# Shaping a minibinder against CntF

A phenylalanine ends the chain of CntF, the ATP-binding protein of a bacterial metal-staphylopine import system. It sits on a loop beside a largely helical site, which our 91-residue minibinder faces with its first two helices.

Target: MIKIKDVEKSYQSAHVFKRRRTPIVKGVSFECPIGATIAIIGESGSGKSTLSRMILGIEKPDKGCVTLNDQPMHKKKVRRHQIGAVFQDYTSSLHPFQTVREILFEVMCQCDGQPKEVMEVQAITLLEEVGLSKAYMDKYPNMLSGGEAQRVAIARAICINPKYILFDEAISSLDMSIQTQILDLLIHLRETRQLSYIFITHDIQAATYLCDQLIIFKNGKIEEQIPTSALHKSDNAYTRELIEKQLSF

Starting binder: PPDLSPEEREDEIENALFLIREYSKQLLKLAALYQQAKEEGEEDSDEARKTKNRAEQIIRFMEARVQRLKELGLDNPEAEELIAAVREVLQ

The predicted pose of the binder on its target:
């Protein structure tokens, strides 16, 4: 179980004459049990990317804690092989001078060395799970469409057999037809691999399609946390604004 | 899926119906825009292509809600008919 408790994060601006701290995450608490799918819905500048990095254990919070099974997530041995990540810009996870084969093999080697023949079969299986043929094994990231590159990034994330995957605006740069294909893939993978998702997005439609719980996030704070099944009953002004803008237009 | 209390079941039904209604409104608007583009010979324009792609996305989202209702023992033939009609327009 991932737990976020009273998490705060501020950054000091580089002012020549003044020290200023800009609060970005302002006391956030929630839980993500095994098997849960939770969307964190916020607009640009809400602090959701800072929150995502603290959930992943890449950044340590200034106050509060992020834990996995009551252990601190910022410790590498706690998060190792437990949580995968897929970002909007897949170049953060796909080295441009590595083939798809090399990208997947690098991750497999970190999971204790296996014979190359075993890794070859596993890599082909991973590609097929994300809807790509084995012909993609020798392609470089710049030879892939955005949708194909994101499928490879998803394959990389599931390669470690994680319990959790965090998606940080993972479909936002994709065409709508490709977005739907990726969302359907994520639904399928959730079932076949029994995954838990933290889905960070600005898109309430995608969030309601994929996730069972919605966290409405604004200005570094949780505005509302509701089951997706209760969205129609929300009286929160910001949630109603998002519905009006994105569902009802 | 876990067993639902009667209250949880009712909430899921109401939410699915709410989403189907909102998607139906979007879909009707998108279908009308695309039909107009076809009548004007502009179905290959960037605007028409975006309209079609969005309509297909909304159909997929709406189908998921219809399927959820079926899992709860409820049919929605009006939604299924709208989806079929709009698919015909999008061809």

Every structure and every shift in binding here comes from computation, not experiment. Each variant is compared with the working design, the best so far, which is initially the starting binder.

## 1. D11->T

Binder D11, in helix 1, forms a salt bridge with target K233. What happens with an uncharged threonine?

Prediction: Binding is about the same, and D11 stays. Threonine hydrogen-bonds to K233 and packs against it, which may compensate for the lost charge pair.

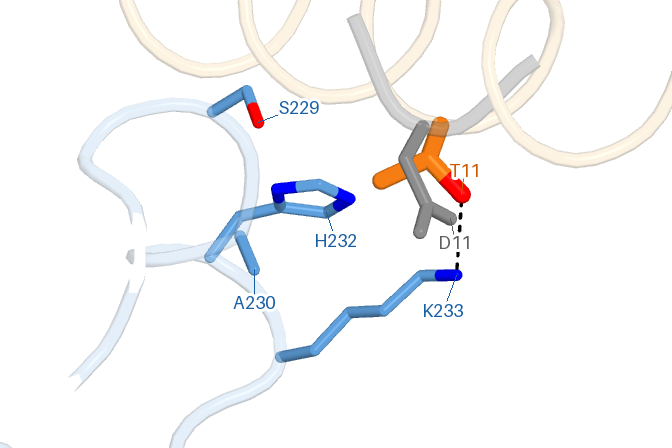
D11->T near target H232 and K233, with the old side chain gray, the new one orange and target residues blue. Throughout, dashed lines are the polar contacts of just the one model drawn; some don't hold up in repeat predictions, and the text doesn't count them.

## 2. E14->V

In helix 1, binder E14 rests against target H232. How does hydrophobic valine compare?

Prediction: The mutation destabilizes the complex and is dropped. Valine still touches H232, so the contacts offer little explanation. Its branching close to the backbone may suit the helix poorly.

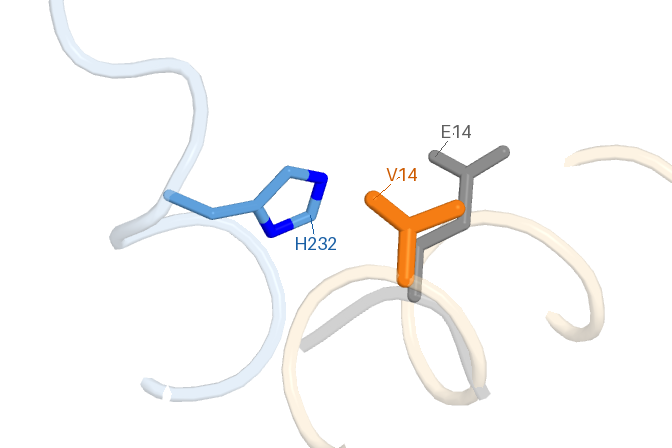
E14->V beside target H232.

## 3. F18->W

A turn further along, binder F18 also packs against target H232. What does a larger ring system do?

Prediction: Tryptophan comes out ahead and enters the working design. It keeps H232 and reaches target L231, I243 and L247. Its broad face probably covers a hydrophobic patch that phenylalanine leaves exposed.

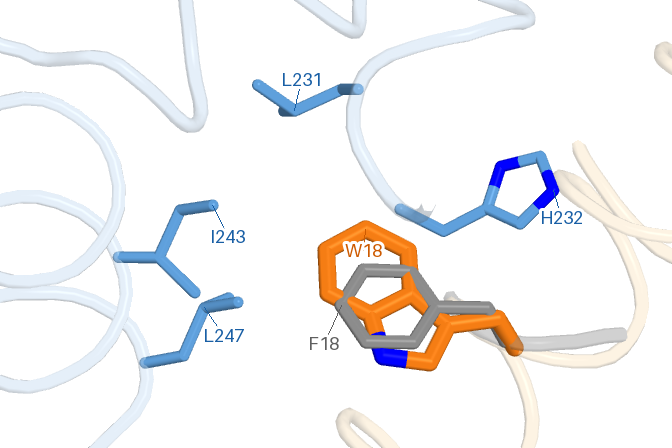
F18->W among target L231, H232, I243 and L247.

## 4. A64->Q

Binder A64, in helix 2, sets its methyl group against target Y209. How does a longer, polar glutamine fare?

Prediction: Q64 stabilizes the complex and joins W18 in the working design. It still packs against Y209 and now hydrogen-bonds to that residue's backbone. The gain plausibly comes from reaching a polar partner that alanine cannot use.

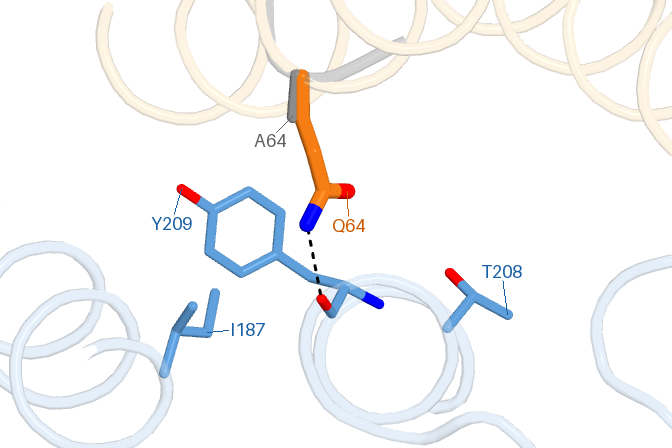
A64->Q with target I187, T208 and Y209.

## 5. R54->M

Binder R54, in helix 2, lies against target M176. What if methionine takes its place?

Prediction: Little changes, so R54 remains. Methionine touches both M176 and target F249, while binder Y23 loses contact with target Q205. The arginine's charge appears dispensable.

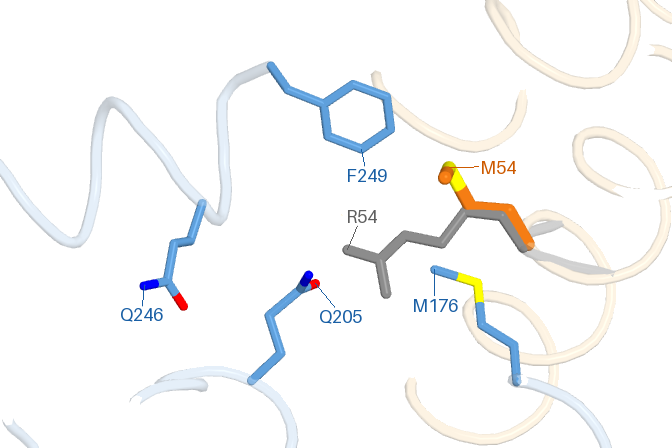
R54->M with target M176 and F249.

## 6. N15->S

Binder N15, in helix 1, hydrogen-bonds to target H232 and the backbone of T228, and packs against S229 and H232. What follows from shortening it to serine?

Prediction: The two designs come out level, and N15 is kept. Serine retains only the S229 contact. The lost hydrogen bonds may be worth little more than the bonds these groups could make with water.

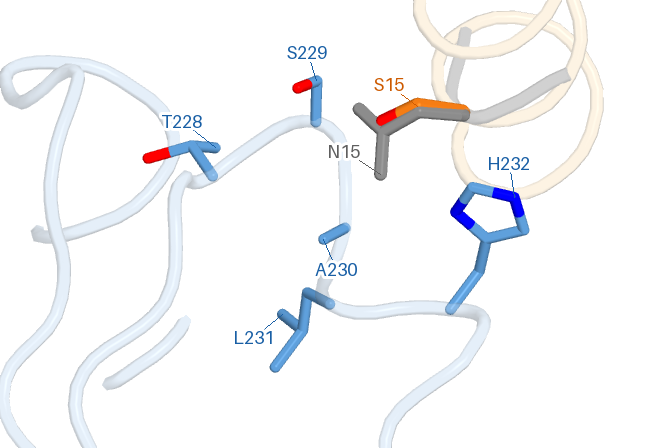
N15->S near target T228, S229 and H232.

## 7. E14->D

Binder E14 leans on target H232. What about the same charge on a shorter side chain?

Prediction: Binding is essentially unchanged, and E14 stays. Aspartate also reaches H232, suggesting that glutamate's full length is unnecessary.

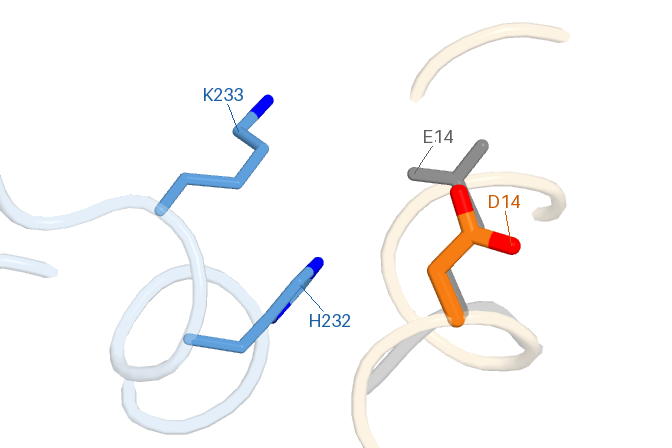
E14->D near target H232 and K233.

## 8. Q57->A

In the working design, Q57 of helix 2 hydrogen-bonds to target Q179. What happens when it is trimmed to alanine?

Prediction: The variant comes out neither ahead nor behind and is set aside. Alanine only grazes target M176 and T180, so the hydrogen bond seems to contribute little overall.

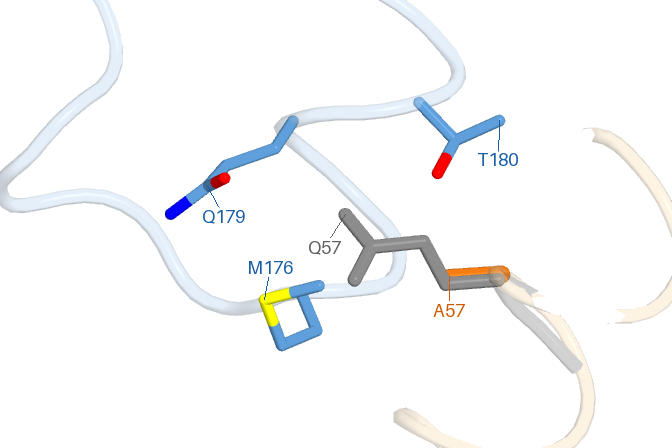
Q57->A with target M176, Q179 and T180.

## 9. Y23->F

Binder Y23, in helix 1, packs against target Q205. Does removing its hydroxyl change anything?

Prediction: Binding is weaker, so tyrosine stays. Phenylalanine touches Q205 and also target L247, which leaves the loss unexplained by contacts. The hydroxyl may suit the polar surroundings of Q205, although it makes no modelled hydrogen bond to the target.

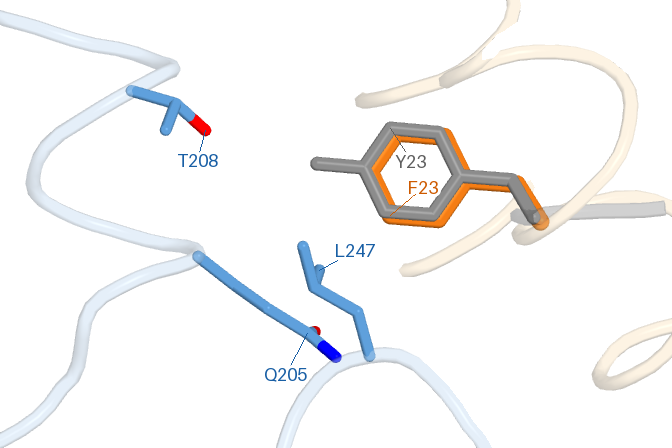
Y23->F with target Q205, T208 and L247.

## 10. R54->Y

Binder R54 packs against target M176. How does an aromatic ring with a polar tip compare?

Prediction: The variant ties with the working design, which keeps R54. Tyrosine packs against M176 and F249 and hydrogen-bonds to Q205 on the target, while binder K29 loses its packing on F249. As with methionine, gains here may be offset nearby.

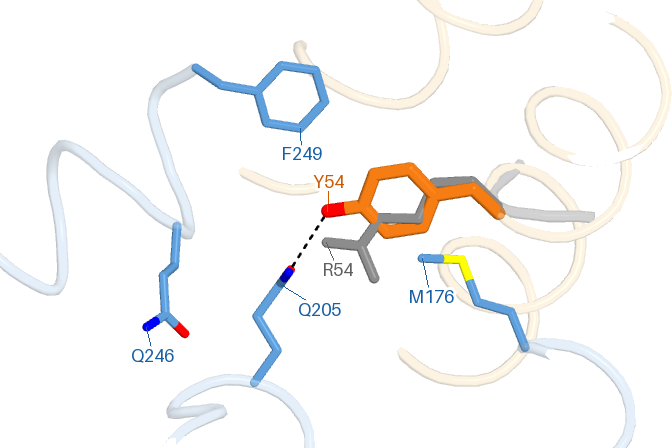
R54->Y with target M176, Q205 and F249.

## 11. Y23->I

The ring of binder Y23 sits against target Q205. What does a branched aliphatic side chain do there?

Prediction: Isoleucine comes out behind and is discarded. It scarcely reaches Q205 or target L247. Together with the phenylalanine result, this suggests that the position benefits from both tyrosine's reach and its polar tip.

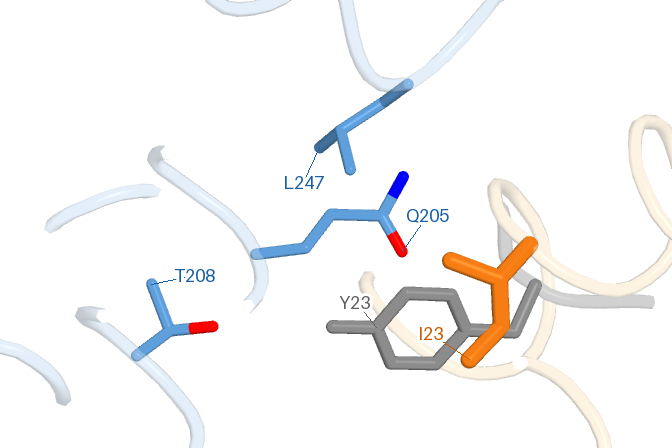
Y23->I with target Q205, T208 and L247.

## 12. E14->K

Binder E14 holds a negative charge beside target H232. What if the charge is reversed?

Prediction: There is no appreciable change, and E14 remains. Lysine also packs against H232, while binder N15 shifts its hydrogen bond to that histidine's backbone. Since either charge is tolerated and valine falls behind, polarity or a side chain unbranched near the backbone may be what counts.

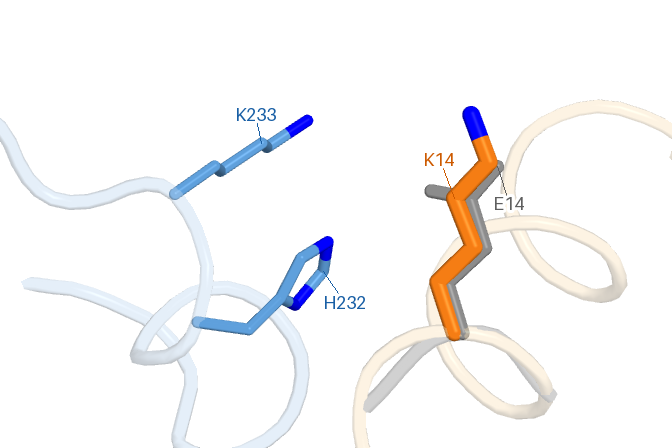
E14->K near target H232 and K233.

## 13. Q57->L

Binder Q57 offers its amide to target Q179. How does a nonpolar side chain of similar size fare?

Prediction: Leucine destabilizes the complex and is not kept. It packs against target T180, and binder N53 loses a hydrogen bond to target D175, as does K29 its packing on F249. Alanine also gives up the Q179 bond without penalty, so the likelier problem is nonpolar bulk among polar neighbors.

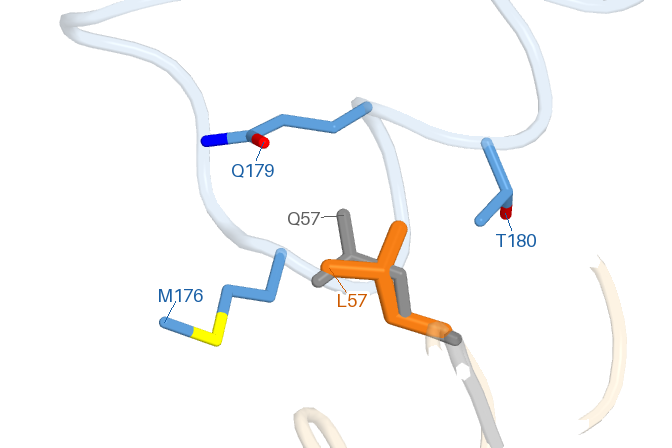
Q57->L with target M176, Q179 and T180.

## 14. K29->R

Binder K29, in helix 1, packs against the target's terminal F249. What does arginine do instead?

Prediction: Binding stays roughly where it was, and K29 is retained. Arginine only brushes F249, suggesting that close packing from this position is not essential.

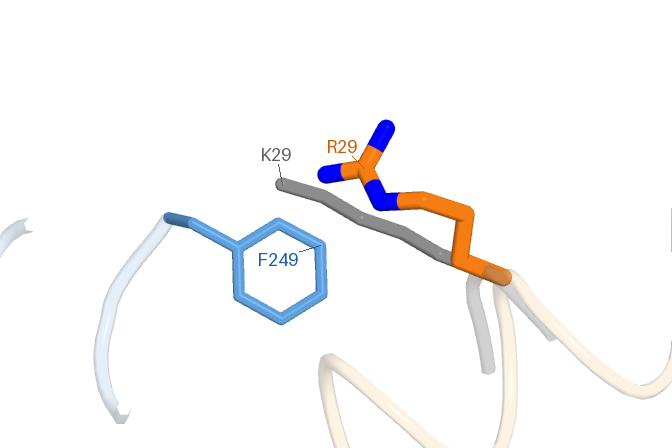
K29->R beside target F249.

## 15. K29->S

Binder K29 presents a long, charged side chain to target F249. How does a small, neutral serine compare?

Prediction: The variant falls behind, so lysine stays. Serine still touches F249, so the contacts do not explain the drop. Lysine and arginine both favor helices more than serine does, and their charge may suit the target's nearby terminal carboxylate.

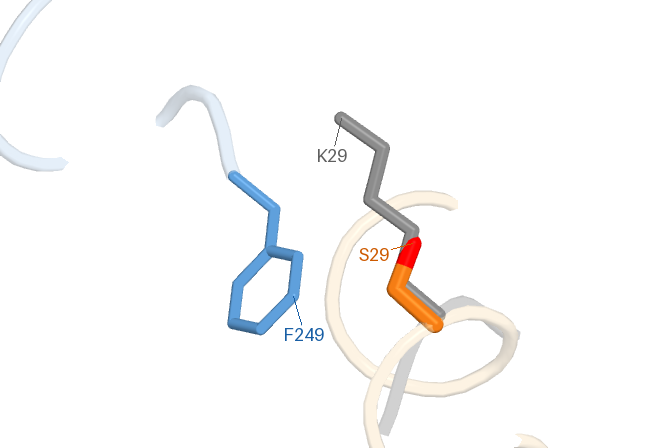
K29->S beside target F249.

## 16. L30->F

Next along helix 1, binder L30 also packs against target F249. What happens when it becomes aromatic?

Prediction: Binding is stronger, and F30 joins W18 and Q64 in the working design. It keeps the same partner, although binder K29 no longer packs there. A flat ring probably meets the ring of F249 over a broader surface than leucine can.

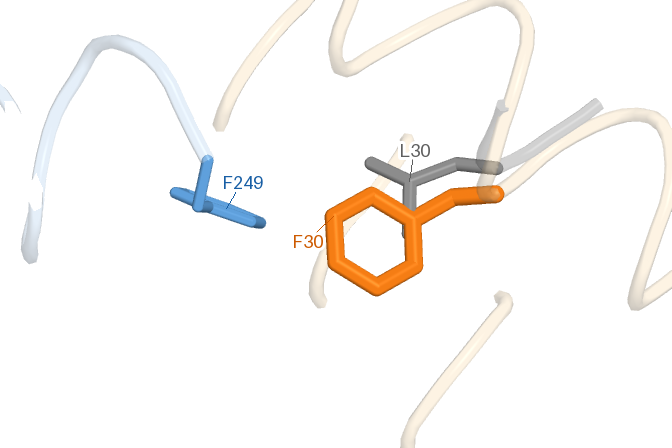
L30->F beside target F249.

## 17. F61->Y

Binder F61, in helix 2, packs against target L183, Q205 and Y209. What does an added hydroxyl do?

Prediction: The complex is about as stable as before, and F61 stays. Tyrosine keeps Q205 and Y209 but loses L183, and its hydroxyl finds no hydrogen-bond partner on the target.

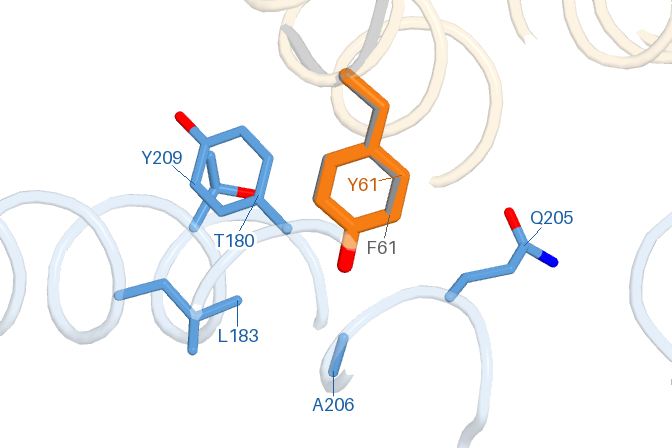
F61->Y with target L183, Q205 and Y209.

## The resulting design

The best design carries F18->W + L30->F + A64->Q. Its predicted binding is far stronger than that of the starting binder, and its interface is modelled with confidence.

Final binder: PPDLSPEEREDEIENALWLIREYSKQLLKFAALYQQAKEEGEEDSDEARKTKNRAEQIIRFMEQRVQRLKELGLDNPEAEELIAAVREVLQ

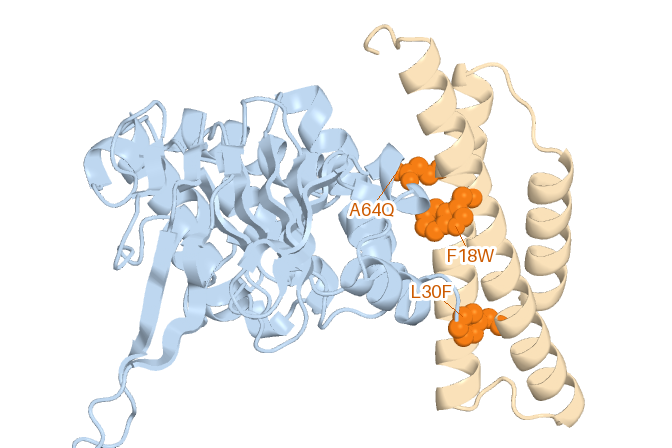
The final complex, with the target pale blue, the binder pale orange and side chains that differ from the start as orange spheres.

## What does CntF want from a binder?

The predictions favor large aromatics on helix 1: tryptophan at binder position 18 against target L231, H232, I243 and L247, and phenylalanine at 30 against target F249. They also favor tyrosine at 23 beside target Q205, and a long, positive side chain at 29.

On helix 2, they favor glutamine at 64, which reaches the backbone of target Y209, while either phenylalanine or tyrosine serves at 61. Binder R60 and R49 form modelled salt bridges with target D184 and D175, respectively, but neither is varied here.

Binder positions 11, 15 and 54 accept the replacements tried without predicted gain, position 14 accepts either charge, and 57 accepts alanine. The predictions argue against valine at 14, phenylalanine or isoleucine at 23, serine at 29 and leucine at 57. Added hydrophobic bulk seems most useful where it meets the target's own hydrophobic side chains.